A minibinder against a helix and loop of a gamma-glutamylcyclotransferase family protein

A proline marks the site on this target, a gamma-glutamylcyclotransferase family protein from Litorivicinus lipolyticus. It lies in a loop just past a helix bearing both acidic and hydrophobic side chains. The binder was an 88-residue miniprotein. All structures and outcomes described here were computed, not measured.

Target sequence: MIHYFAFGSNMNVERLLTDRLAPKGVALEAILPARLEGYRLTFDKRADQFGGAGVANIVRSPGDVVHGTLNAMSDAGLDVLDHYEGVASNMYQRIRIGVITPDGTAIDAIAYQAQPPFSQDAKPAQRYLAHLLAGQAHLPVDYFNQLRCWPTHD

Starting binder: MSEKELRERILRIARKAARKRFPDVEDFDDPVIQIIKRNPERADPDQVGFGTVTFKADGVVAIVLFDLTRDGEVTVRDVRLHPEDDDR

This is the structural model for those sequences.
């Protein structure tokens, strides 16, 4: 049993389950809110499927916090997600990070961090950002409002 | 309602929805039921969970997404087909 921390489009748990995990027979055993301290959310990775718009990434940033969903699954789940994260083509890489659940528990998790190149001017497409907003039930109100007002590509 | 009765209800409703959506599919076999409990502090009080039922269906996977209420009602949200092998 491993924990996967989602901060981007996979915060849309219905999409994560129906489009990624369930078709490959992978169970989502639990989902809960979590935060990653010392990182900030960016959209500095361009993706061709969004017309060159930015998709979510995290970068070290002391004093900042990224909120997301913590997903319990088997190692087979990470193998499935590697495909969609483009690990074999060096789009994203697995990183090991510590996240904190609402009760203050620190949990070791895997996240996907984008690999170079980065574009500091990139902005998410509205339809991509909508997947992050679908994570609303697991996000603090102020963080959700920051996402909702994020400048978009289109 | 017992856990067995709930599981039987979920399966019955999901199979019916899959047959209705994809009437040309001959059989929906080897069901797998998954239920995900929602955080009660952040969820609709009447919606205590959601889940999937997957079937093997003529060489592909059929997936039924459902919501579950506190009183055991099962509401189908979506029904899809996916190839069993994704070699994209």
């Amino acid at each position: 049993m491993i924990h996967y921390f989602a901060f981007g489009s996979n915060m849309n748990v219905e999409r994560l389950l129906t489009d990624r995990l369930a078709p490959k027979g992978v169970a989502l055993e639990a989902i809960l809110p979590a935060r990653l301290e010392g990182y900030r959310l960016t959209f500095d990775k361009r993706a061709d499927q969004f017309g060159g718009a930015g998709v979510a990434n995290i970068v070290r940033s002391p004093g900042d916090v990224v909120h997301g969903t913590l997903n319990a699954m088997s190692d087979a789940g990470l193998d499935v997600l590697d495909h969609y994260e483009g690990v074999a083509s060096n789009m994203y890489q697995r990183i090991r990070i510590g996240v904190i659940t609402p009760d203050g528990t620190a949990i070791d998790a895997i996240a996907y961090q984008a690999q170079p190149p980065f574009s500091q001017d990139a902005k998410p497409a509205q339809r991509y950002l909508a997947h992050l907003l679908a994570g609303q039930a697991h996000l603090p109100v102020d963080y959700f409002n920051q996402l909702r007002c994020w400048p978009t590509h289109d | 309602m017992s856990e067995k009765e709930l599981r039987e209800r979920i399966l019955r409703i999901a199979r019916k929805a899959a047959r209705k959506r994809f009437p040309d599919v001959e059989d929906f076999d080897d069901p797998v039921i998954q239920i995900i409990k929602r955080n009660p502090e952040r969820a609709d009080p009447d919606q205590v969970g959601f889940g999937t039922v997957t079937f093997k269906a003529d060489g592909v996977v059929a997936i039924v997404l459902f919501d579950l209420t506190r009183d055991g009602e099962v509401t189908v949200r979506d029904v899809r087909l996916h190839p069993e092998d994704d070699d994209r």

The binder began with its four-stranded sheet against this surface. Its F50 and T52 met the target's V13, L17 and A22, its Q34 and I36 lay along target A27 and L28, and its arginines 38, 77 and 80 paired with the target's acids, E14 and D19. Every mutation below was made in the binder, and each mutant was compared with the parent, the best design up to that point.

The Q34L/N39V mutant, set against the parent, was a weaker predicted binder. Q34, on the first strand, had rested on target A27 and hydrogen bonded to the backbone of L28, whereas loop residue N39 had no regular partner. The mutant could not be placed reliably on the target. Leucine cannot make that hydrogen bond, a plausible cause, though the mutations were not separated.

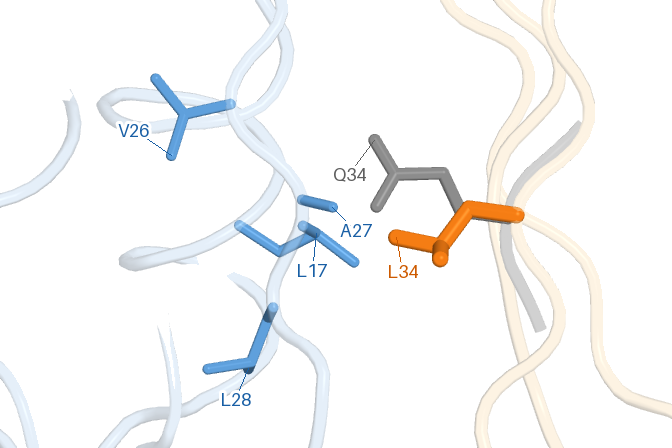
Q34L laid onto the parent's pose near target L17, V26, A27 and L28, with the old side chain gray, the new one orange and target residues blue. Here and below, any dashes link polar atoms that lie close in one sampled model; the text goes by what most predictions agree on, which may be fewer bonds.

T52V made the predicted interaction stronger and was carried forward. On the second strand, threonine had touched target L17 and A22. Valine kept the L17 contact, and the backbone of binder E84 gained a hydrogen bond to target K24. Replacing a hydroxyl with a methyl preserves the shape and probably suited this nonpolar patch.

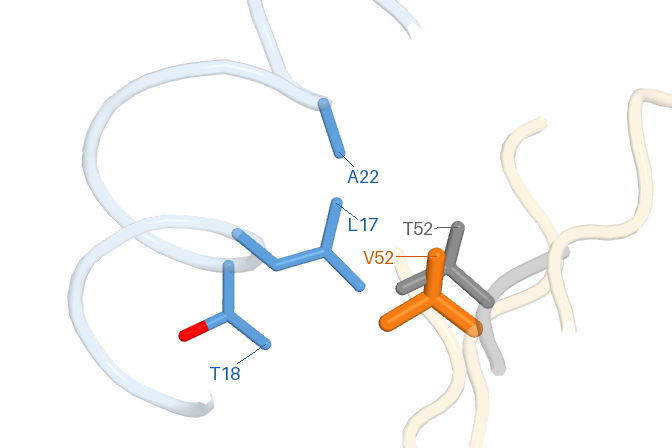
T52V beside target L17, T18 and A22.

F50L gave an equivalent predicted binder and was not kept. Leucine lay against V13 and E14 of the target helix just as phenylalanine had, suggesting that this second-strand position did not require a ring.

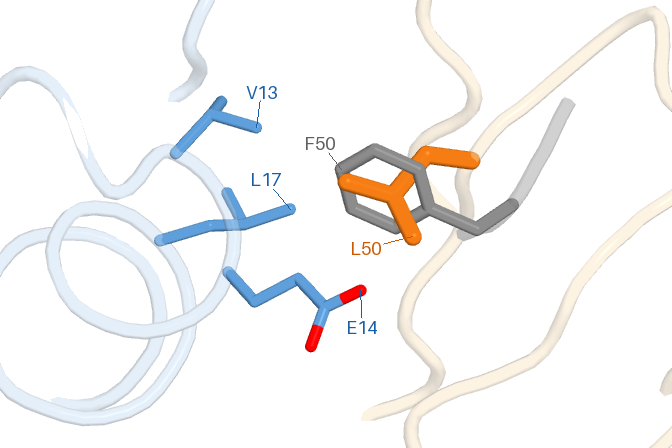
F50L beside target V13, E14 and L17.

The next mutation was Q47V, and the computed outcome was an improvement, so it joined the parent. Neither side chain at this loop position made lasting contact with the target. Binder Q34 newly reached target L17, but the contacts did not really explain the gain.

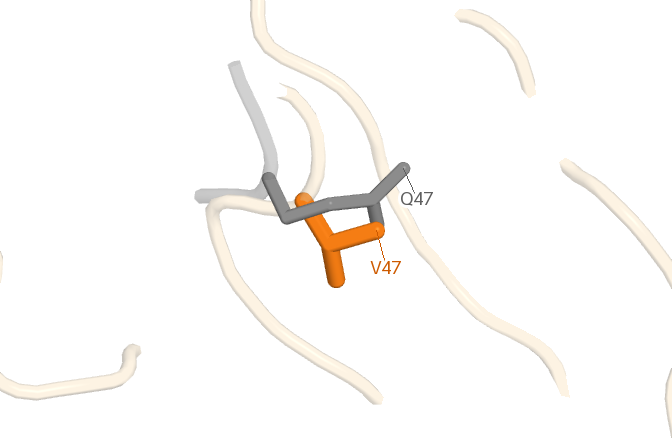
Q47V, with no target residue near enough to be drawn.

The modeled complex suggested that V52L/I63K/L65Y loosened binding greatly. Binder V52 had covered target L17 and A22, while I63 and L65 on the third strand had covered P23, E14 and T18. No dependable pose remained. Two larger side chains and a new charge may have overloaded this closely packed area, but none could be blamed individually.

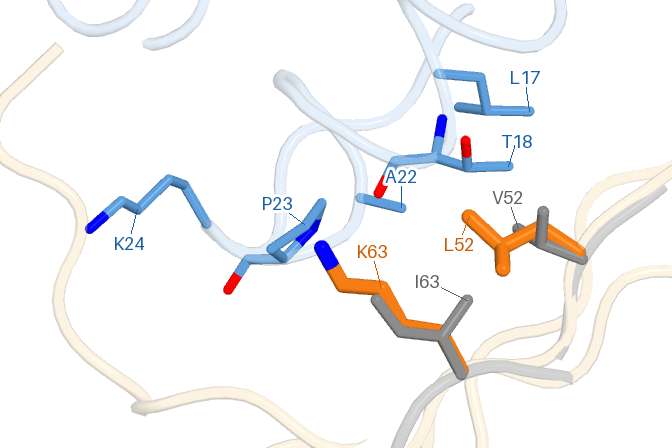
I63K and V52L laid onto the parent's pose near target L17, T18, A22, P23 and K24.

For R80Y, the prediction was severely impaired binding. This fourth-strand arginine had made a hydrogen bond to target T18 and a salt bridge with D19. Tyrosine hydrogen bonded to both but carries no charge, so the lost ion pair was the likely cost.

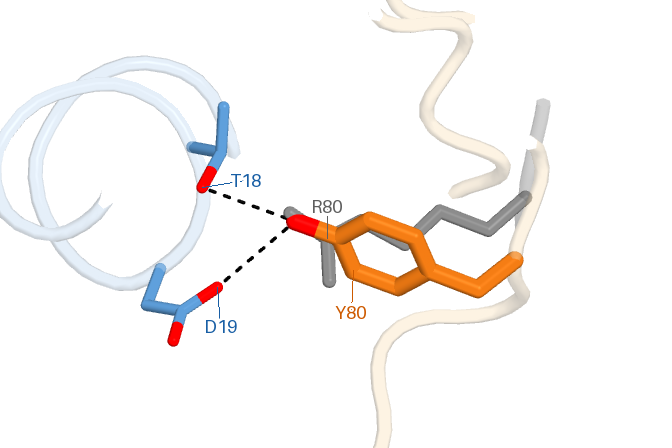
R80Y beside target T18 and D19.

The V32F mutant was predicted to bind about as well as the parent and was set aside. Valine, on the first strand, had made no consistent contact, whereas phenylalanine spread over target A22, G25, V26 and A27. However, the pose shifted. Binder Q34 lost a hydrogen bond to the V26 backbone, I63 left target P23 and L65 left T18, which may have cancelled the gain.

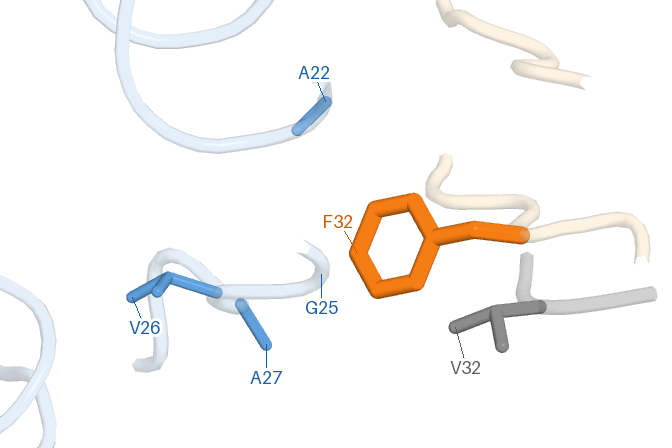
V32F beside target A22, G25, V26 and A27.

R42H/R80S made the modeled interaction weaker. Loop position 42 had no stable contact before or after, while the short serine at 80 reached neither target T18 nor D19. Binder Q34 and F50 lost contacts too. The result was consistent with a need for charge at 80, though R42H could have contributed.

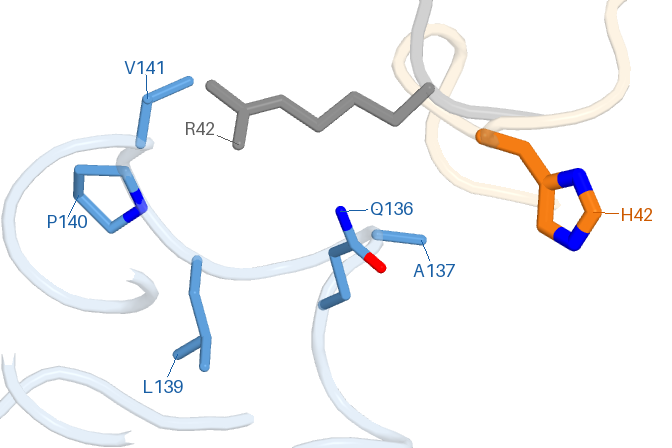
R42H near target Q136, A137 and L139.

R80Y/E84L produced a poorer predicted binder. Tyrosine merely leaned on target T18, leaving D19 without its salt bridge, and the hydrogen bond from the backbone of binder loop residue 84 to target K24 disappeared. The drop was smaller than for R80Y alone, for reasons the contacts did not reveal.

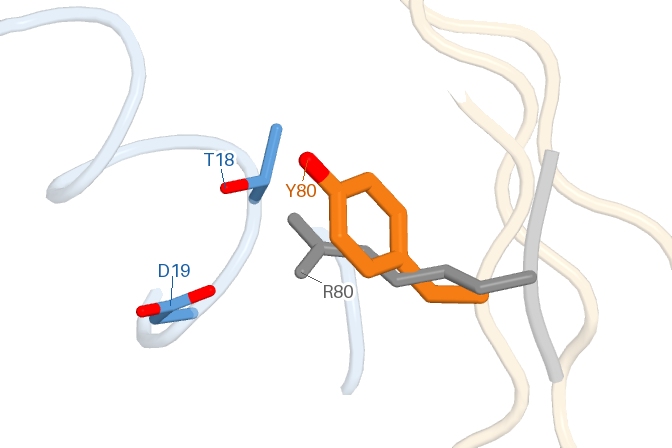
R80Y, from the R80Y/E84L mutant, beside target T18 and D19.

With F50M/R80Y/E84D, the computed outcome was a steep decline. Methionine preserved the packing on target V13 and E14, but aspartate at 84 only grazed target K24, and tyrosine engaged T18 without D19. Since R80Y had been very costly by itself, it could have accounted for the result.

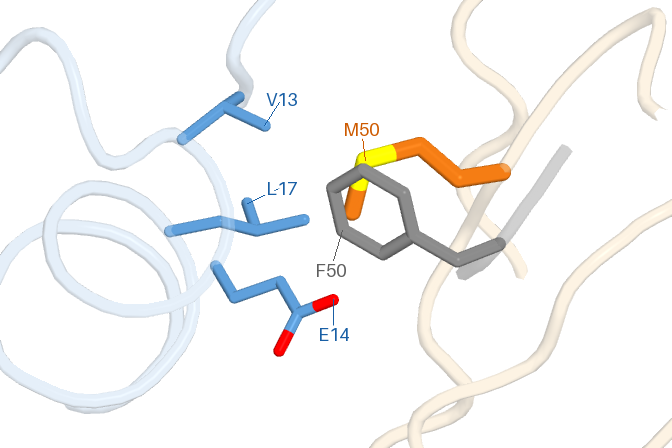
F50M beside target V13, E14 and L17.

The model suggested that V32F/Q34N/R38Y tightened binding, and all three were carried forward. Phenylalanine again covered target A22 and G25 through A27. The shorter asparagine gave up target L17 and the V26 hydrogen bond but retained A27 and the bond to the L28 backbone. Loop residue R38 had by now no persistent partner, and tyrosine there found target H138. V32F alone had been neutral, so the gain apparently needed one or both of the other mutations.

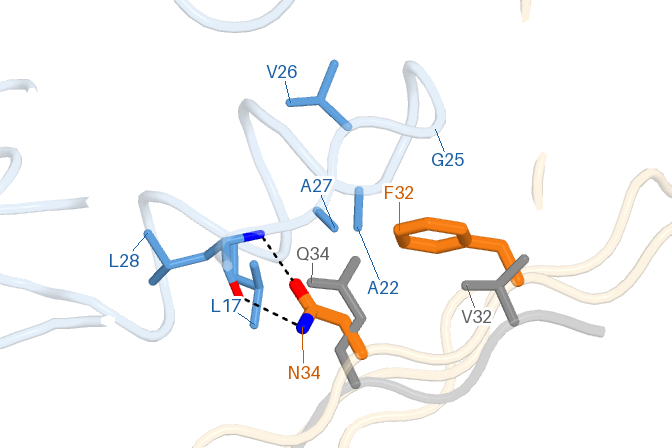
Q34N and V32F beside target L17, A22 and G25 through L28.

For E41P/G72N/H82F, the prediction was impaired binding. Positions 41, in a loop, and 72, on the fourth strand, stayed out of contact, and phenylalanine at 82 sat on target P23 as histidine had. Elsewhere, the binder gained contacts with target L17, A137 and H138, but its F32 came away from A22, G25 and V26. That loss may have mattered more, though it could not be traced to one mutation.

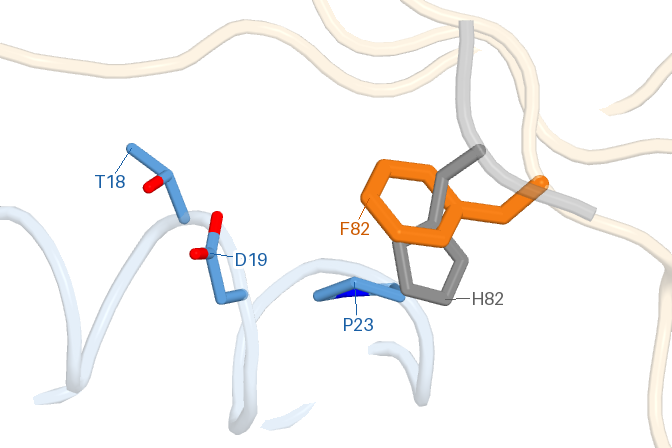
H82F beside target T18, D19 and P23.

The R77K/R80K mutant was a stronger predicted binder and became the parent. Both fourth-strand salt bridges survived, K77 with target E14 and K80 with D19, although the hydrogen bond to T18 went. Binder I63 regained target P23, and L65 settled on E14 and T18. The slimmer lysines perhaps let the sheet sit closer while keeping the charge that tyrosine and serine had lacked at 80.

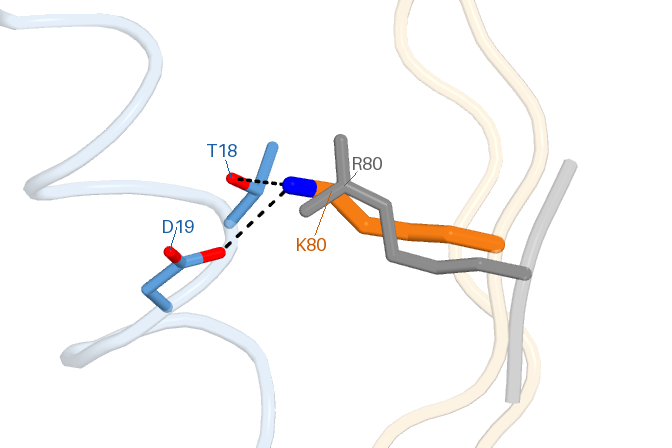
R80K beside target T18 and D19.

I63V made the predicted interaction neither stronger nor weaker, and the parent stood. One carbon shorter, valine held target T18 but lost P23. Binder F32 recovered target A22 and H82 hydrogen bonded to the D19 backbone, possibly in compensation.

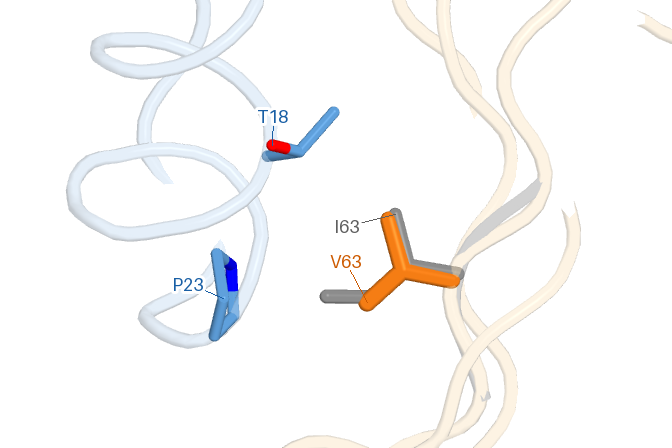
I63V beside target T18 and P23.

I36L/T54A yielded an equivalent binder in the model and was not adopted. Leucine on the first strand still met target L28, and alanine on the second still met A22, which binder F32 and I63 now also touched. Both positions seemed tolerant of modest changes in shape.

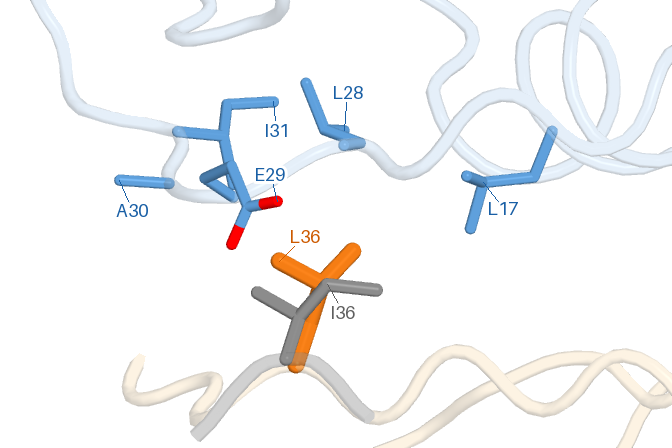
I36L beside target L17 and L28 through I31.

P40R/T54A came next, and the computed outcome was essentially no change, so the parent remained. The loop proline had lain on target A137, and the longer arginine lay on target P33 instead, apparently trading one peripheral contact for another. Alanine at 54 again kept target A22.

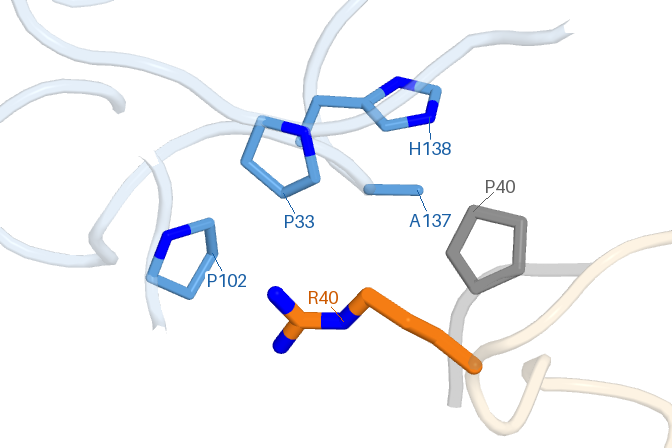
P40R near target P33, A137 and H138.

The modeled complex indicated that N34I/I36L/R42Q loosened binding. Isoleucine at 34 touched target L17, A22 and A27 but could not hydrogen bond to the L28 backbone. Leucine at 36 kept L28. Binder R42 had come to rest on target Q136 and A137, and glutamine only brushed A137. The lost hydrogen bond echoed Q34L, although R42Q may have shared the blame.

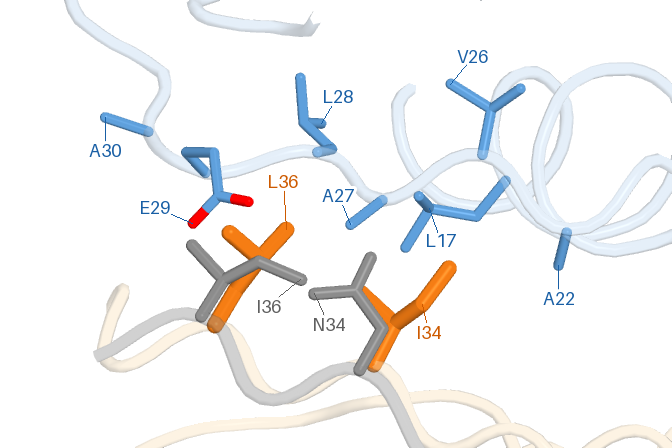
N34I and I36L beside target L17, A22 and V26 through A30.

For I36L/N39A/T54A, the prediction was practically unaltered binding, and the mutant was not kept. Positions 36 and 54 held target L28 and A22 as before, and loop position 39 had no settled contact as either residue. New contacts from binder H82 to target D19, and from F32 to A22, brought no evident benefit.

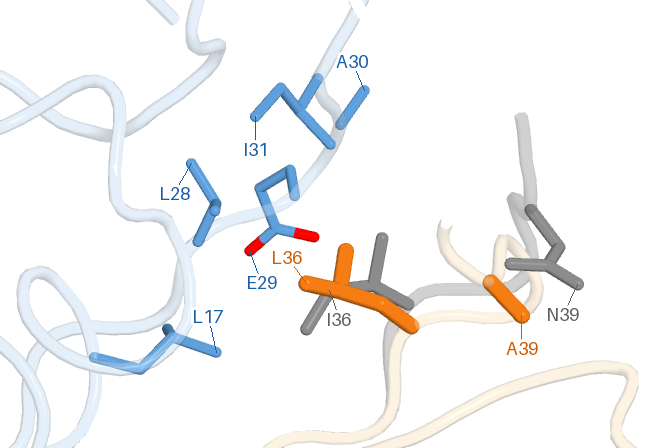
I36L and N39A near target L17 and L28 through I31.

The best design overall was therefore the R77K/R80K mutant, carrying V32F/Q34N/R38Y/Q47V/T52V/R77K/R80K relative to the start. It was predicted to bind far better than the starting design, with a confidently modeled interface.

Final binder: MSEKELRERILRIARKAARKRFPDVEDFDDPFINIIKYNPERADPDVVGFGVVTFKADGVVAIVLFDLTRDGEVTVKDVKLHPEDDDR

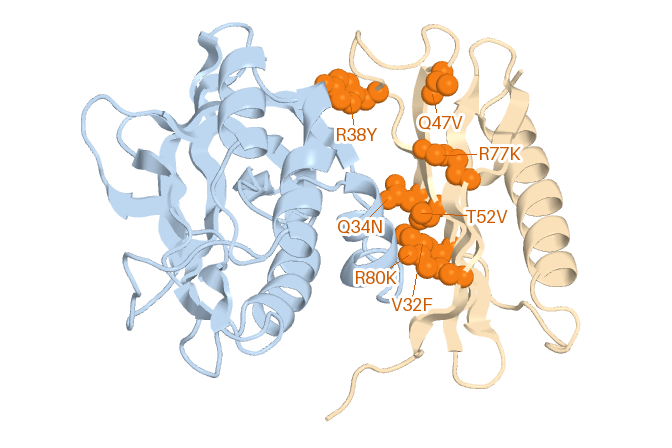
The final complex, with the target pale blue, the binder pale orange and side chains that differ from the start as orange spheres.

The predictions favored a compact hydrophobic center: valine at binder position 52 over target L17 and A22, phenylalanine or leucine at 50 on V13, isoleucine or valine at 63 on T18, and leucine retained at 65. They favored positive charge beside it, with lysines at 77 and 80 facing target E14 and D19. Along the target's loop, they favored an amide at 34 that could hydrogen bond to the L28 backbone and an aliphatic residue at 36. Rings at 32, over target G25 to A27, and at 38, against H138, were favored as a set with N34. Valine at 47 also helped, without an evident contact.

The clearest thing to avoid was an uncharged residue at 80, since every mutant with one was predicted to bind worse. Aliphatic residues at 34, and added bulk and charge across 52, 63 and 65, also fared poorly, though only in combined mutants. Extra contacts alone often left predicted binding no better, so the salt bridge to target D19 and the hydrogen bond to L28 appeared more worth protecting.